Tuning a nanobody against a bacterial RNA methyltransferase

The surface this nanobody covers on its target, a bacterial RNA methyltransferase, is one face of a helix together with the loop and strand that follow it. The patch mixes charged and polar side chains, a few hydrophobic ones, and exposed backbone.

Target sequence: MAYNEFLTDRVSQFFLEKNVSFKIEKMMGGLCFMVDGKMCVGIVRDEIMARIDPDIYTASLLKPGCKEMNFTGRPIKGFVFLTDEATDLDVHLHYWLQLALDFNPKAKASKKRKKR

Starting nanobody: EVQLLESGGGEVQPGGSLRLSCAASGFTFSNYLMSWYRQAPGKQREWVSTILLFRNALYAESVKGRFTISRDNAKNTLYLQMSSLRAEDTAVYYCATSTGEFGNPRNADSIKYWGQGTLVTVKP

Predicted structure:
């Protein structure tokens, strides 16, 4: 399984409880939650990929369970991976998901999954 | 084409149980949230329950503790186990989904596809 099913339901439930419309797109490495046509968070195995405000990126990397996203071999400012330390408790998971939702209106729709 | 076909409705005494099924086709069932709604005579469709992609579920307060929604992604089937049925549960029950962007499941306007419904009658 390229993504944790339990974690997927937890993220979906957060968006539903916040009355946020979203779309789930499968990708080779996991799932992507699209909000307003932009990547908001993703799930790869047991970790969450989150797109947060670049202005808080460096400070966020100091928090437990937050690490650089070097999936492509280069860190991208504003993109983090969140381990189970950041996501085990709902209060911690919701903190990060809210940061991603808060940034999403400012995010660029820079890339769309073209085709499969 | 998307099809949702409900079954399992019928007449039951108060306190009884029924299990509704919804056979789904025409879309990748496991990728979508699935809901049950119901409509009593002369009323608007009312949200009953939504199951997320795998197992997490949401319930209307009026049915919490009495109804259990479930899904079998291998069989493309949605279920609603109803117990402790009451007269106010009498309604046509609908299987429902959006096959696009997920919206608020409590808002029927976010639902794109509906089944034809199955009647549940709880006798006084």
């Amino acid at each position: 399984m390229a993504y944790n099913e339990f974690l997927t339901d937890r993220v979906s439930q957060f968006f539903l409880e916040k009355n946020v419309s979203f779309k789930i797109e499968k990708m080779m490495g996991g799932l992507c939650f699209m909000v307003d046509g932009k990547m908001c968070v993703g799930i790869v195995r047991d970790e969450i990929m989150a797109r947060i405000d670049p202005d808080i990126y460096t400070a966020s990397l100091l928090k437990p369970g937050c690490k650089e996203m070097n999936f492509t071999g280069r860190p991208i400012k504003g993109f983090v991976f969140l381990t189970d330390e950041a996501t085990d408790l709902d209060v911690h998971l919701h903190y990060w998901l809210q940061l991603a939702l808060d940034f999403n209106p400012k995010a660029k729709a820079s890339k769309k999954r073209k085709k499969r | 084409e998307v099809q949702l076909l409900e079954s399992g409705g019928g007449e039951v005494q108060p306190g009884g149980s029924l299990r509704l099924s919804c056979a789904a086709s025409g879309f990748t069932f496991s990728n979508y949230l699935m809901s049950w709604y119901r409509q009593a005579p002369g009323k608007q469709r009312e949200w009953v329950s939504t199951i997320l992609l795998f197992r997490n579920a949401l319930y209307a307060e009026s049915v919490k503790g009495r109804f259990t929604i479930s899904r079998d992604n291998a069989k493309n089937t949605l279920y609603l186990q109803m117990s402790s049925l009451r007269a106010e549960d009498t309604a046509v029950y609908y299987c429902a989904t959006s096959t696009g962007e997920f919206g608020n499941p409590r808002n029927a306007d976010s639902i794109k596809y509906w089944g034809q419904g199955t009647l549940v009658t709880v006798k006084p």

Numbering runs sequentially along each chain, with no antibody scheme, and every mutation is in the binder. All structures and effects described here come from computation rather than experiment.

The first design changes leucine 52 to asparagine, leucine 53 to glycine and phenylalanine 102 to arginine. In CDR2, Leu52 rests against the target's Asp9 and Gln13, while Leu53 touches its Ile24 and bonds to its Asp9. In CDR3, Phe102 lies against target Phe22 and Ile24. If the binder undergoes these mutations, the complex is predicted to form far less readily. No reliable pose emerges. Losing so much hydrophobic surface is a plausible cause, but the effects cannot be separated.

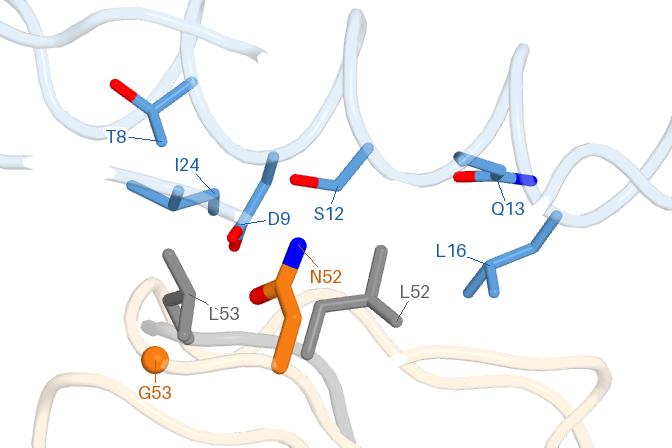
Leucine 52 to asparagine and leucine 53 to glycine, with old side chains gray, new ones orange, and target residues including Asp9, Gln13 and Ile24 blue. Each close-up shows one of several predicted models, with close polar atoms joined by dashes; the text goes by what most predictions agree on, which may be fewer bonds.

Consider leucine 52 to asparagine alone, at the contact with target Asp9 and Gln13. Relative to the start, predicted affinity is greatly lowered. The binder has no convincing placement, which suggests that this spot needs leucine's nonpolar shape despite its polar neighbors.

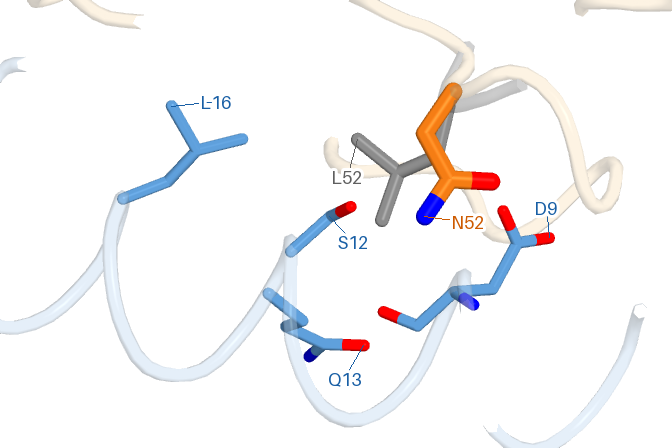
Leucine 52 to asparagine, near target Asp9, Gln13 and Leu16.

Next is asparagine 56 to tyrosine. Asn56 hydrogen-bonds to target Gln13 and, through its backbone, to Asp9. Carrying this mutation, the modelled complex appears less stable than the start. Its geometry is uncertain, but the ring may fit poorly against the helix.

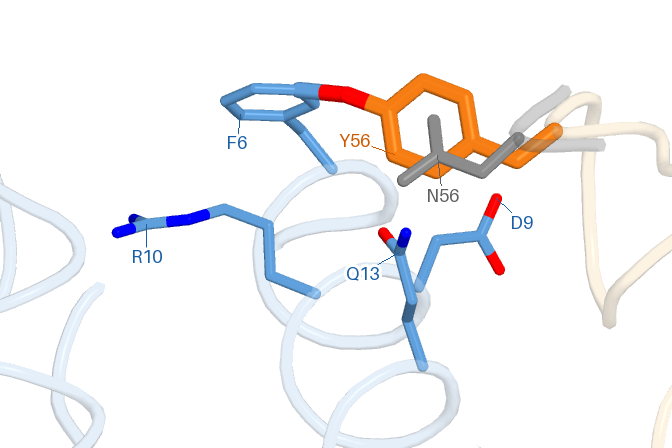
Asparagine 56 to tyrosine, near target Asp9, Arg10 and Gln13.

Another design pairs leucine 52 to aspartate, beside target Asp9, with phenylalanine 102 to tyrosine, beside target Phe22 and Ile24. With these mutations, predicted binding weakens sharply. There is no dependable pose, though a carboxylate next to Asp9 would probably be repelled.

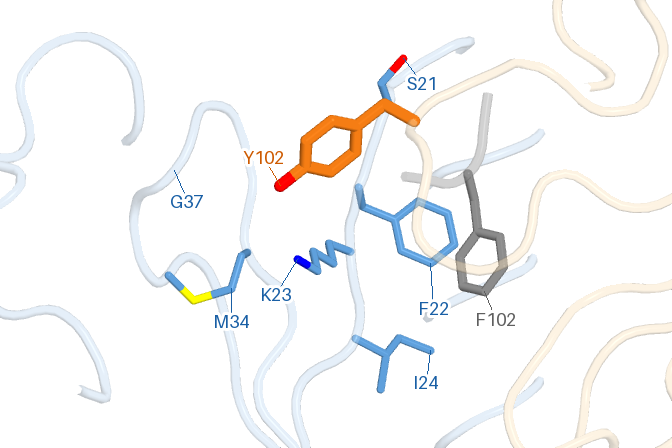
Phenylalanine 102 to tyrosine, near target Phe22, Lys23 and Ile24.

Now phenylalanine 102 to tyrosine comes with glycine 100 to aspartate, at a position with no lasting target contact. The predicted grip of this variant tightens. Tyr102 lies against target Phe22, Lys23, Met34 and Val35 and hydrogen-bonds to the Gly37 backbone, while Asp100 grazes target Lys23. Binder Gly103 gains bonds to target Ser21 and Phe22, and binder Asn104 to the Leu16 backbone, so CDR3 seems to settle differently. Both mutations carry forward in the best design so far.

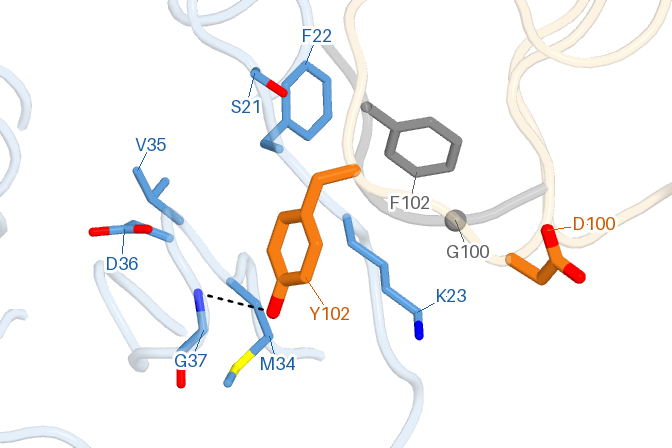
Phenylalanine 102 to tyrosine and glycine 100 to aspartate, with target Phe22, Lys23, Met34 and Gly37.

Aspartate 100 to threonine alters that light contact with target Lys23. If the binder undergoes this mutation, the complex is expected to form far less readily. Thr100 makes no persistent contact, and binder Asn31, Leu52 and Tyr102 lose interactions with target Lys26, Leu16 and Lys23, respectively. Aspartate may help through charge attraction or by shaping the loop.

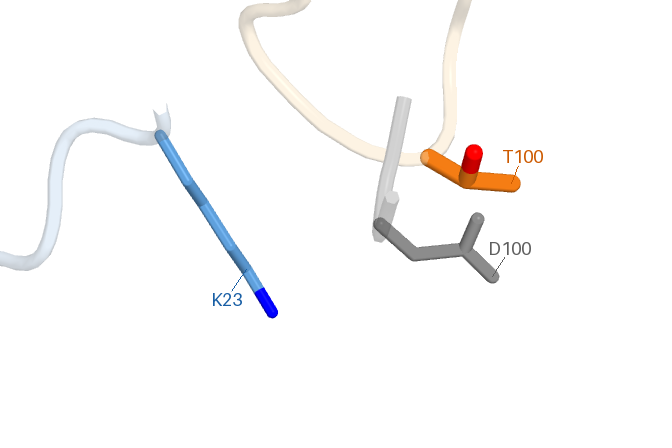
Aspartate 100 to threonine, near target Lys23.

Consider leucine 53 to histidine, where the leucine touches target Ile24 and its backbone bonds to Asp9. Relative to the best design so far, computed affinity is greatly lowered. No clear pose results. A rigid, polar ring may be a poor partner for Ile24.

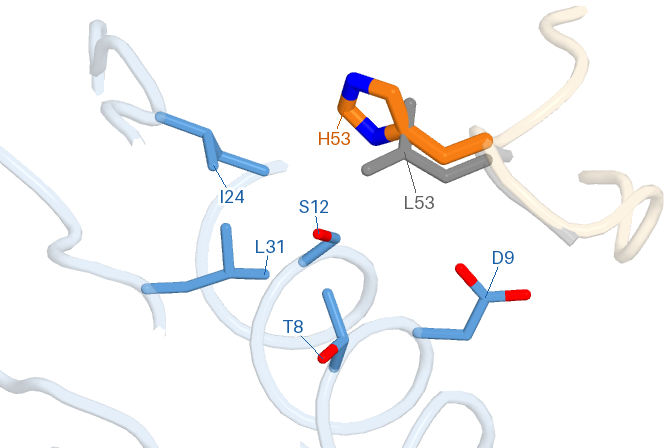
Leucine 53 to histidine, near target Thr8, Asp9 and Ile24.

Glycine 103 to proline replaces a residue whose backbone bonds to target Ser21 and Phe22. Carrying proline, the modelled complex appears much less stable. Pro103 only brushes Phe22, and binder Tyr102 leaves target Val35. Proline lacks an amide hydrogen and restricts the backbone, which probably disturbs how CDR3 lies along the target.

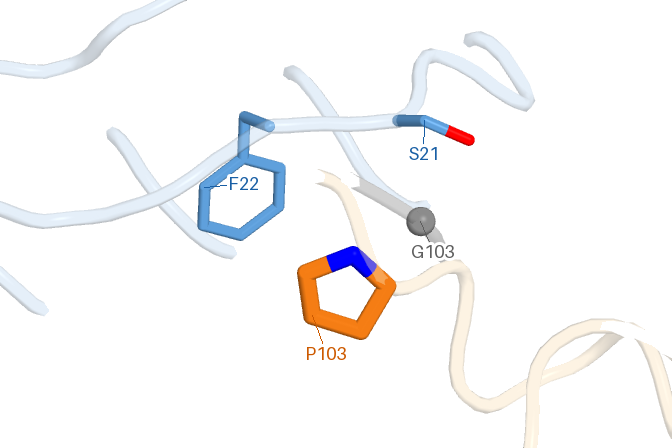
Glycine 103 to proline, beside target Ser21 and Phe22.

The next design combines leucine 52 to histidine, phenylalanine 54 to arginine and aspartate 100 to proline. On the target, Leu52 covers Asp9, Gln13 and Leu16, Phe54 covers Tyr3, Glu5, Thr8 and Asp9, and Asp100 sits near Lys23. With these mutations, predicted binding weakens greatly. No trustworthy pose remains, and either lost helix packing or a distorted CDR3 could be responsible.

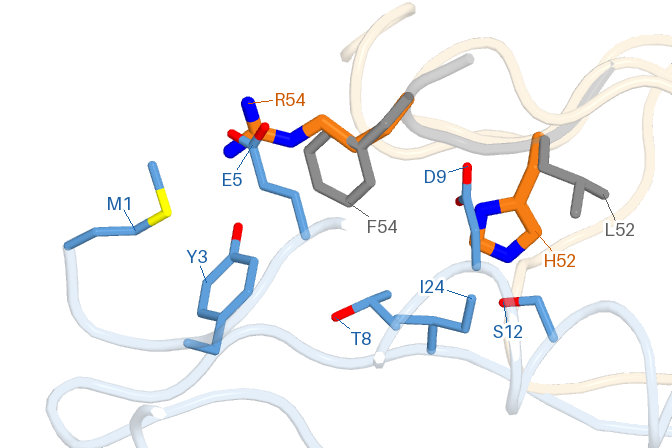
Phenylalanine 54 to arginine and leucine 52 to histidine, near target Tyr3, Glu5 and Asp9.

Take asparagine 56 to arginine with asparagine 104 to leucine. Asn56 sits on target Asp9, and Asn104 bonds to the backbone of target Leu16 and Val20. The predicted grip loosens. Arg56 keeps the Asp9 contacts and bonds to target Gln13, but approaches the target's similarly charged Arg10. Leu104 rests on target Asn19. Its side chain cannot hydrogen-bond, which may be the main cost.

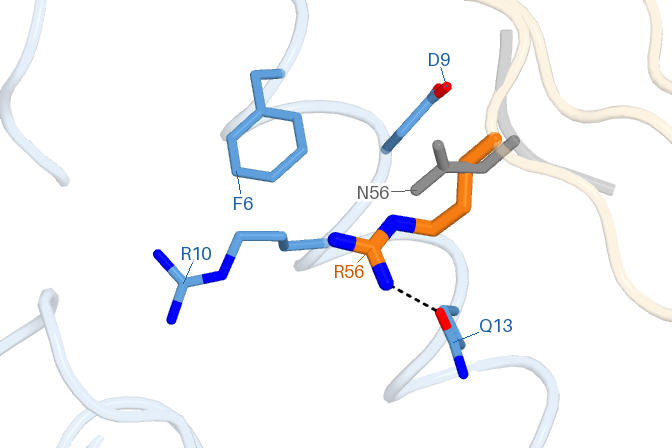
Asparagine 56 to arginine, near target Asp9, Arg10 and Gln13.

Leucine 53 to lysine and tyrosine 102 to glutamine change the residues against target Ile24 and the patch around target Phe22 and Met34. If the binder undergoes both, the complex is predicted to form far less readily. It finds no settled arrangement, perhaps because flexible polar chains cover these nonpolar surfaces poorly.

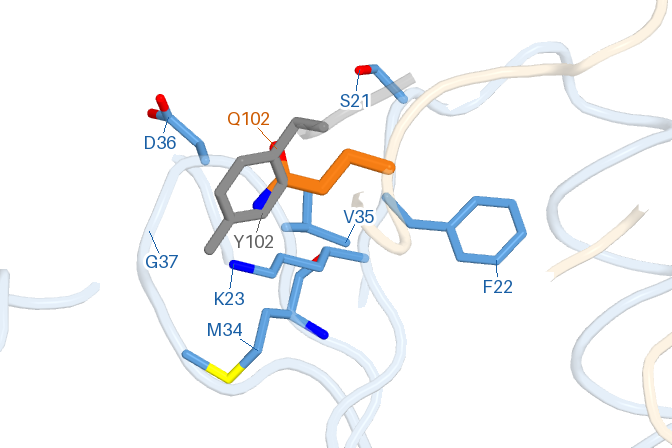
Tyrosine 102 to glutamine, near target Phe22, Met34 and Val35.

Consider leucine 53 to glutamine, asparagine 104 to histidine and proline 105 to tyrosine. Leu53 touches target Ile24, while Asn104 and Pro105 meet target Leu16. Predicted affinity is lowered. Gln53 keeps Ile24 and adds a bond to target Ser12, and Tyr105 stays on Leu16, but His104 merely skims target Ser21. Losing asparagine's bonds to the target backbone is again a suspect, though it is not isolated.

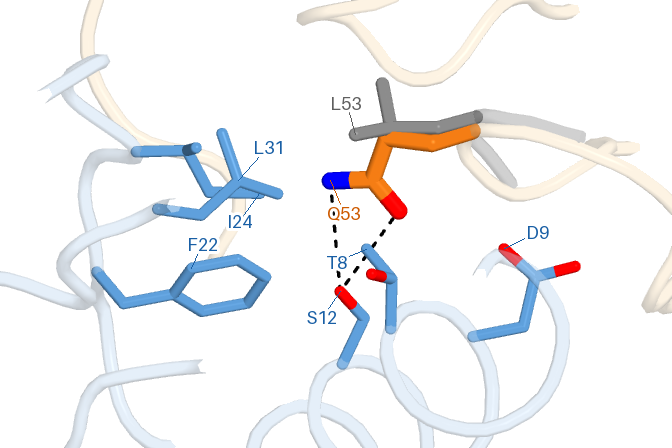
Leucine 53 to glutamine, near target Thr8, Ser12 and Ile24.

In CDR1, asparagine 31 to glutamate changes a residue that hydrogen-bonds to target Lys26. Carrying glutamate, the modelled complex appears about as stable as the best design so far. Glu31 forms a salt bridge with Lys26, whose benefit may be offset by the cost of shedding water. Asn31 stays.

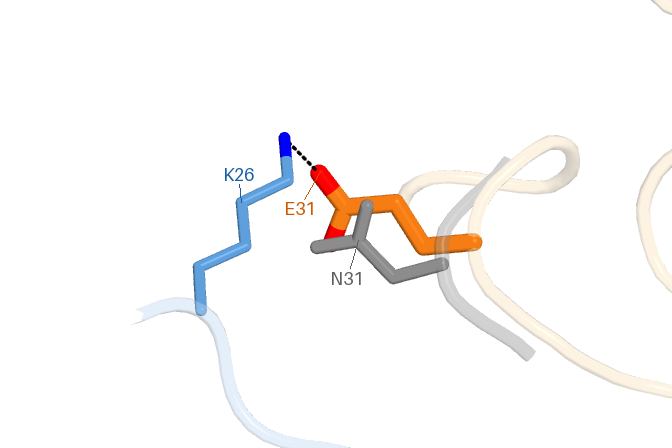
Asparagine 31 to glutamate, beside target Lys26.

Back in CDR2 come arginine 55 to glycine, asparagine 56 to arginine and leucine 58 to methionine. Arg55 and Asn56 bond to target Asp9 through their backbones, and Leu58 touches target Gln13 and Leu16. With these mutations, predicted binding improves. The Asp9 bonds survive, Arg56 bonds to Gln13, and Met58 extends to target Glu17. Removing Arg55 may make a positive charge near target Arg10 easier to accept, but no single mutation can claim the gain. All three carry forward.

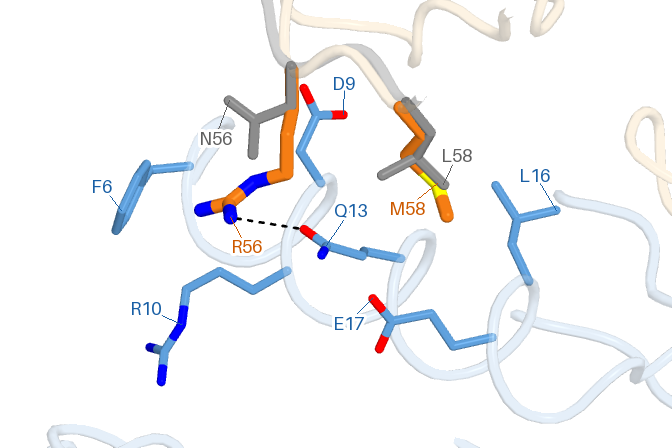
Asparagine 56 to arginine and leucine 58 to methionine, along target Asp9, Arg10, Gln13 and Glu17.

Glycine 103 to threonine adds a side chain where the binder backbone bonds to target Ser21 and Phe22. The predicted grip tightens. Thr103 leans on Ser21, while Tyr102 takes over the backbone pairing with Phe22 and reaches target Ile24. This rearrangement seems to outweigh the losses, including the bond from binder Asn31 to target Lys26. Thr103 joins the best design so far.

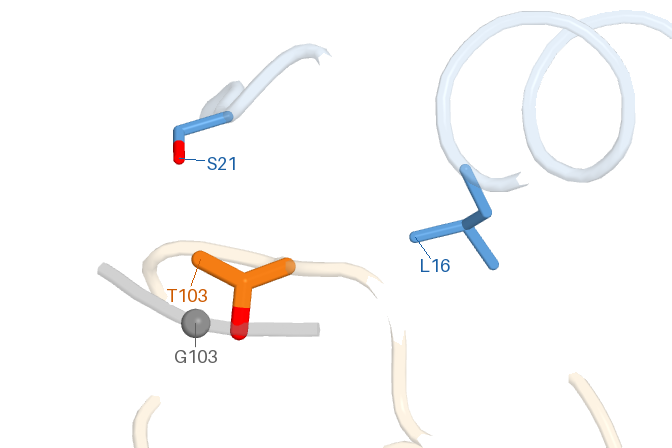
Glycine 103 to threonine, near target Leu16 and Ser21.

Next are leucine 33 to isoleucine and phenylalanine 54 to isoleucine. Leu33 touches target Leu16, and Phe54 spans target Tyr3, Glu5, Thr8 and Asp9. If the binder undergoes both, the complex is expected to form far less readily. Ile33 hardly reaches Leu16, and Ile54 trades Tyr3 and Thr8 for target Phe6. Both replacements are hydrophobic, so shape probably matters at one or both sites.

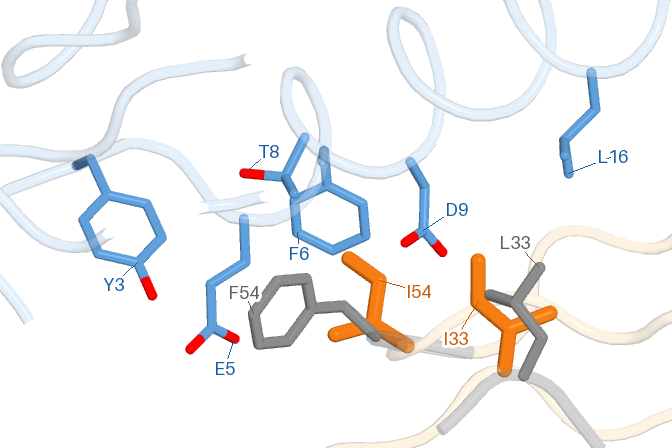
Phenylalanine 54 to isoleucine and leucine 33 to isoleucine, with target Tyr3, Phe6, Asp9 and Leu16.

Consider leucine 52 to tryptophan, arginine 56 to alanine and glutamate 101 to aspartate. Leu52 and Arg56 both contact target Asp9 and Gln13, and Glu101 lies against target Lys23. Computed affinity is greatly lowered. Without a credible pose the cause is unclear, although tryptophan could crowd the helix and alanine cannot reproduce arginine's reach.

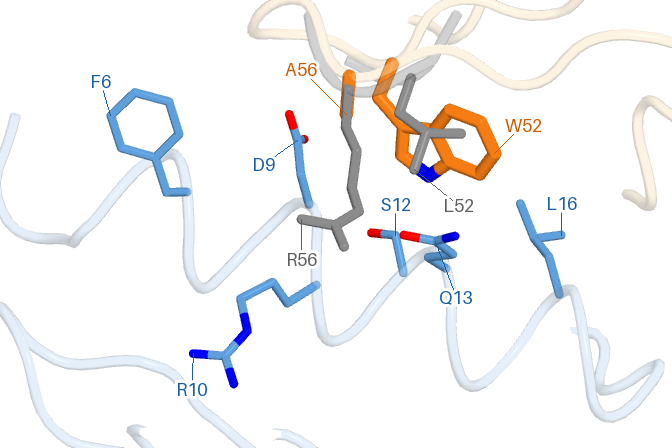
Leucine 52 to tryptophan and arginine 56 to alanine, near target Asp9, Arg10 and Gln13.

Another design changes threonine 103 to isoleucine, asparagine 104 to glycine and alanine 108 to proline. Thr103 touches target Ser21, Asn104 bonds to target Leu16 and Asn19, and Ala108 has no regular contact. Carrying these, the modelled complex appears less stable. Ile103 takes the backbone pairing with target Phe22 from Tyr102, Gly104 makes only glancing contacts, and Pro108 stays off the target. The missing asparagine bonds or the shifted pairing may explain the drop.

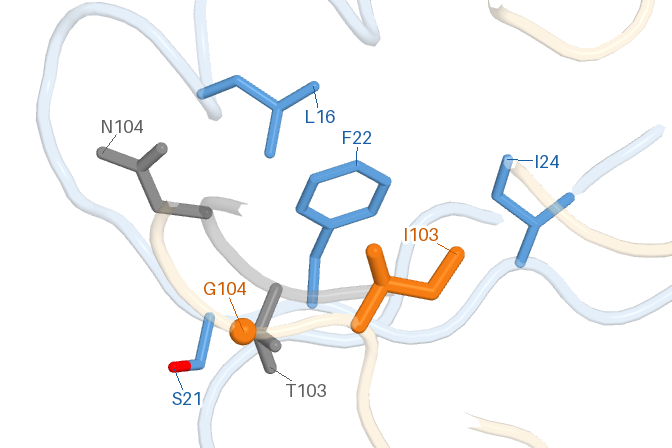
Threonine 103 to isoleucine and asparagine 104 to glycine, near target Leu16, Ser21 and Phe22.

Threonine 103 to isoleucine also appears with phenylalanine 54 to tyrosine and arginine 106 to tyrosine. Thr103 meets target Ser21, Phe54 covers the start of the helix, and Arg106 grazes target Glu17. With these mutations, predicted binding weakens sharply. Tyr54 adds a bond to target Tyr3, Tyr106 meets target Leu16 as binder Leu33 leaves it, and Ile103 again takes over the pairing with target Phe22. These contacts do not readily explain so large a loss.

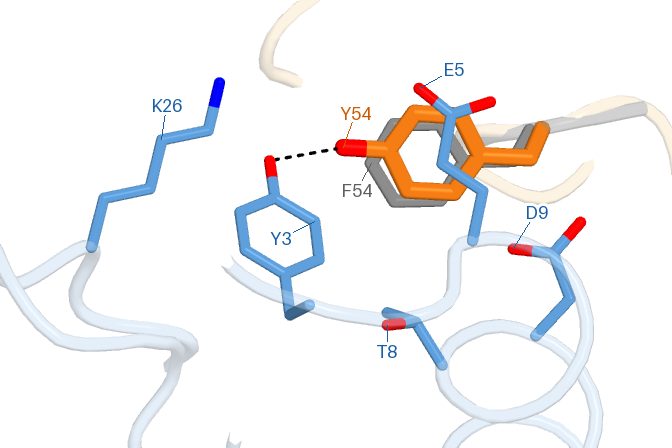
Phenylalanine 54 to tyrosine, near target Tyr3, Glu5, Thr8 and Asp9.

The best design overall is the one that introduces Thr103, on top of Gly55, Arg56, Met58, Asp100 and Tyr102. It is predicted to bind far better than the start, and its interface is modelled with confidence.

Final nanobody: EVQLLESGGGEVQPGGSLRLSCAASGFTFSNYLMSWYRQAPGKQREWVSTILLFGRAMYAESVKGRFTISRDNAKNTLYLQMSSLRAEDTAVYYCATSTDEYTNPRNADSIKYWGQGTLVTVKP

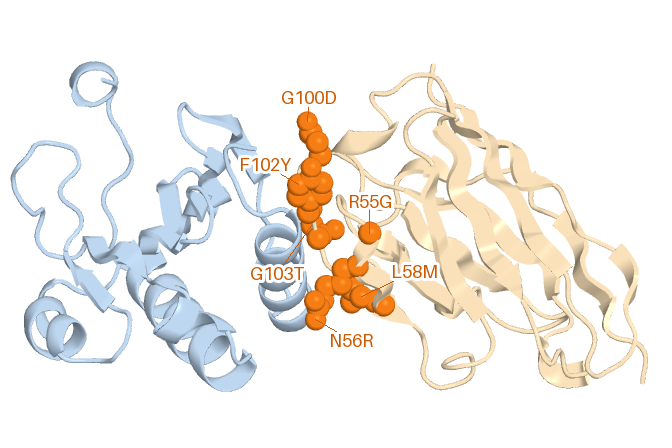
The final complex, with the target pale blue, the binder pale orange, and side chains that differ from the start as orange spheres.

Along the target helix, the predictions favor a CDR2 whose backbone at positions 53 to 56 hydrogen-bonds to target Asp9. Leucine is preferred at binder positions 52 and 53, and Gly55, Arg56 and Met58 work as a set, with the latter two on target Gln13. Binder Phe54 near the start of the helix and Leu33 on target Leu16 are worth keeping, though that evidence comes from combined mutations.

Along the target loop and strand, they favor aspartate at binder position 100, tyrosine at 102 against target Phe22 and Ile24, threonine at 103 on target Ser21, and asparagine at 104 bonding to target Asn19 and the Leu16 backbone. They argue against asparagine at 52, histidine at 53, threonine at 100 and proline at 103. With less certainty, they also discourage charged or bulky residues at 52, nonaromatic ones at 102, isoleucine at 103, and giving up the hydrogen bonds at 104.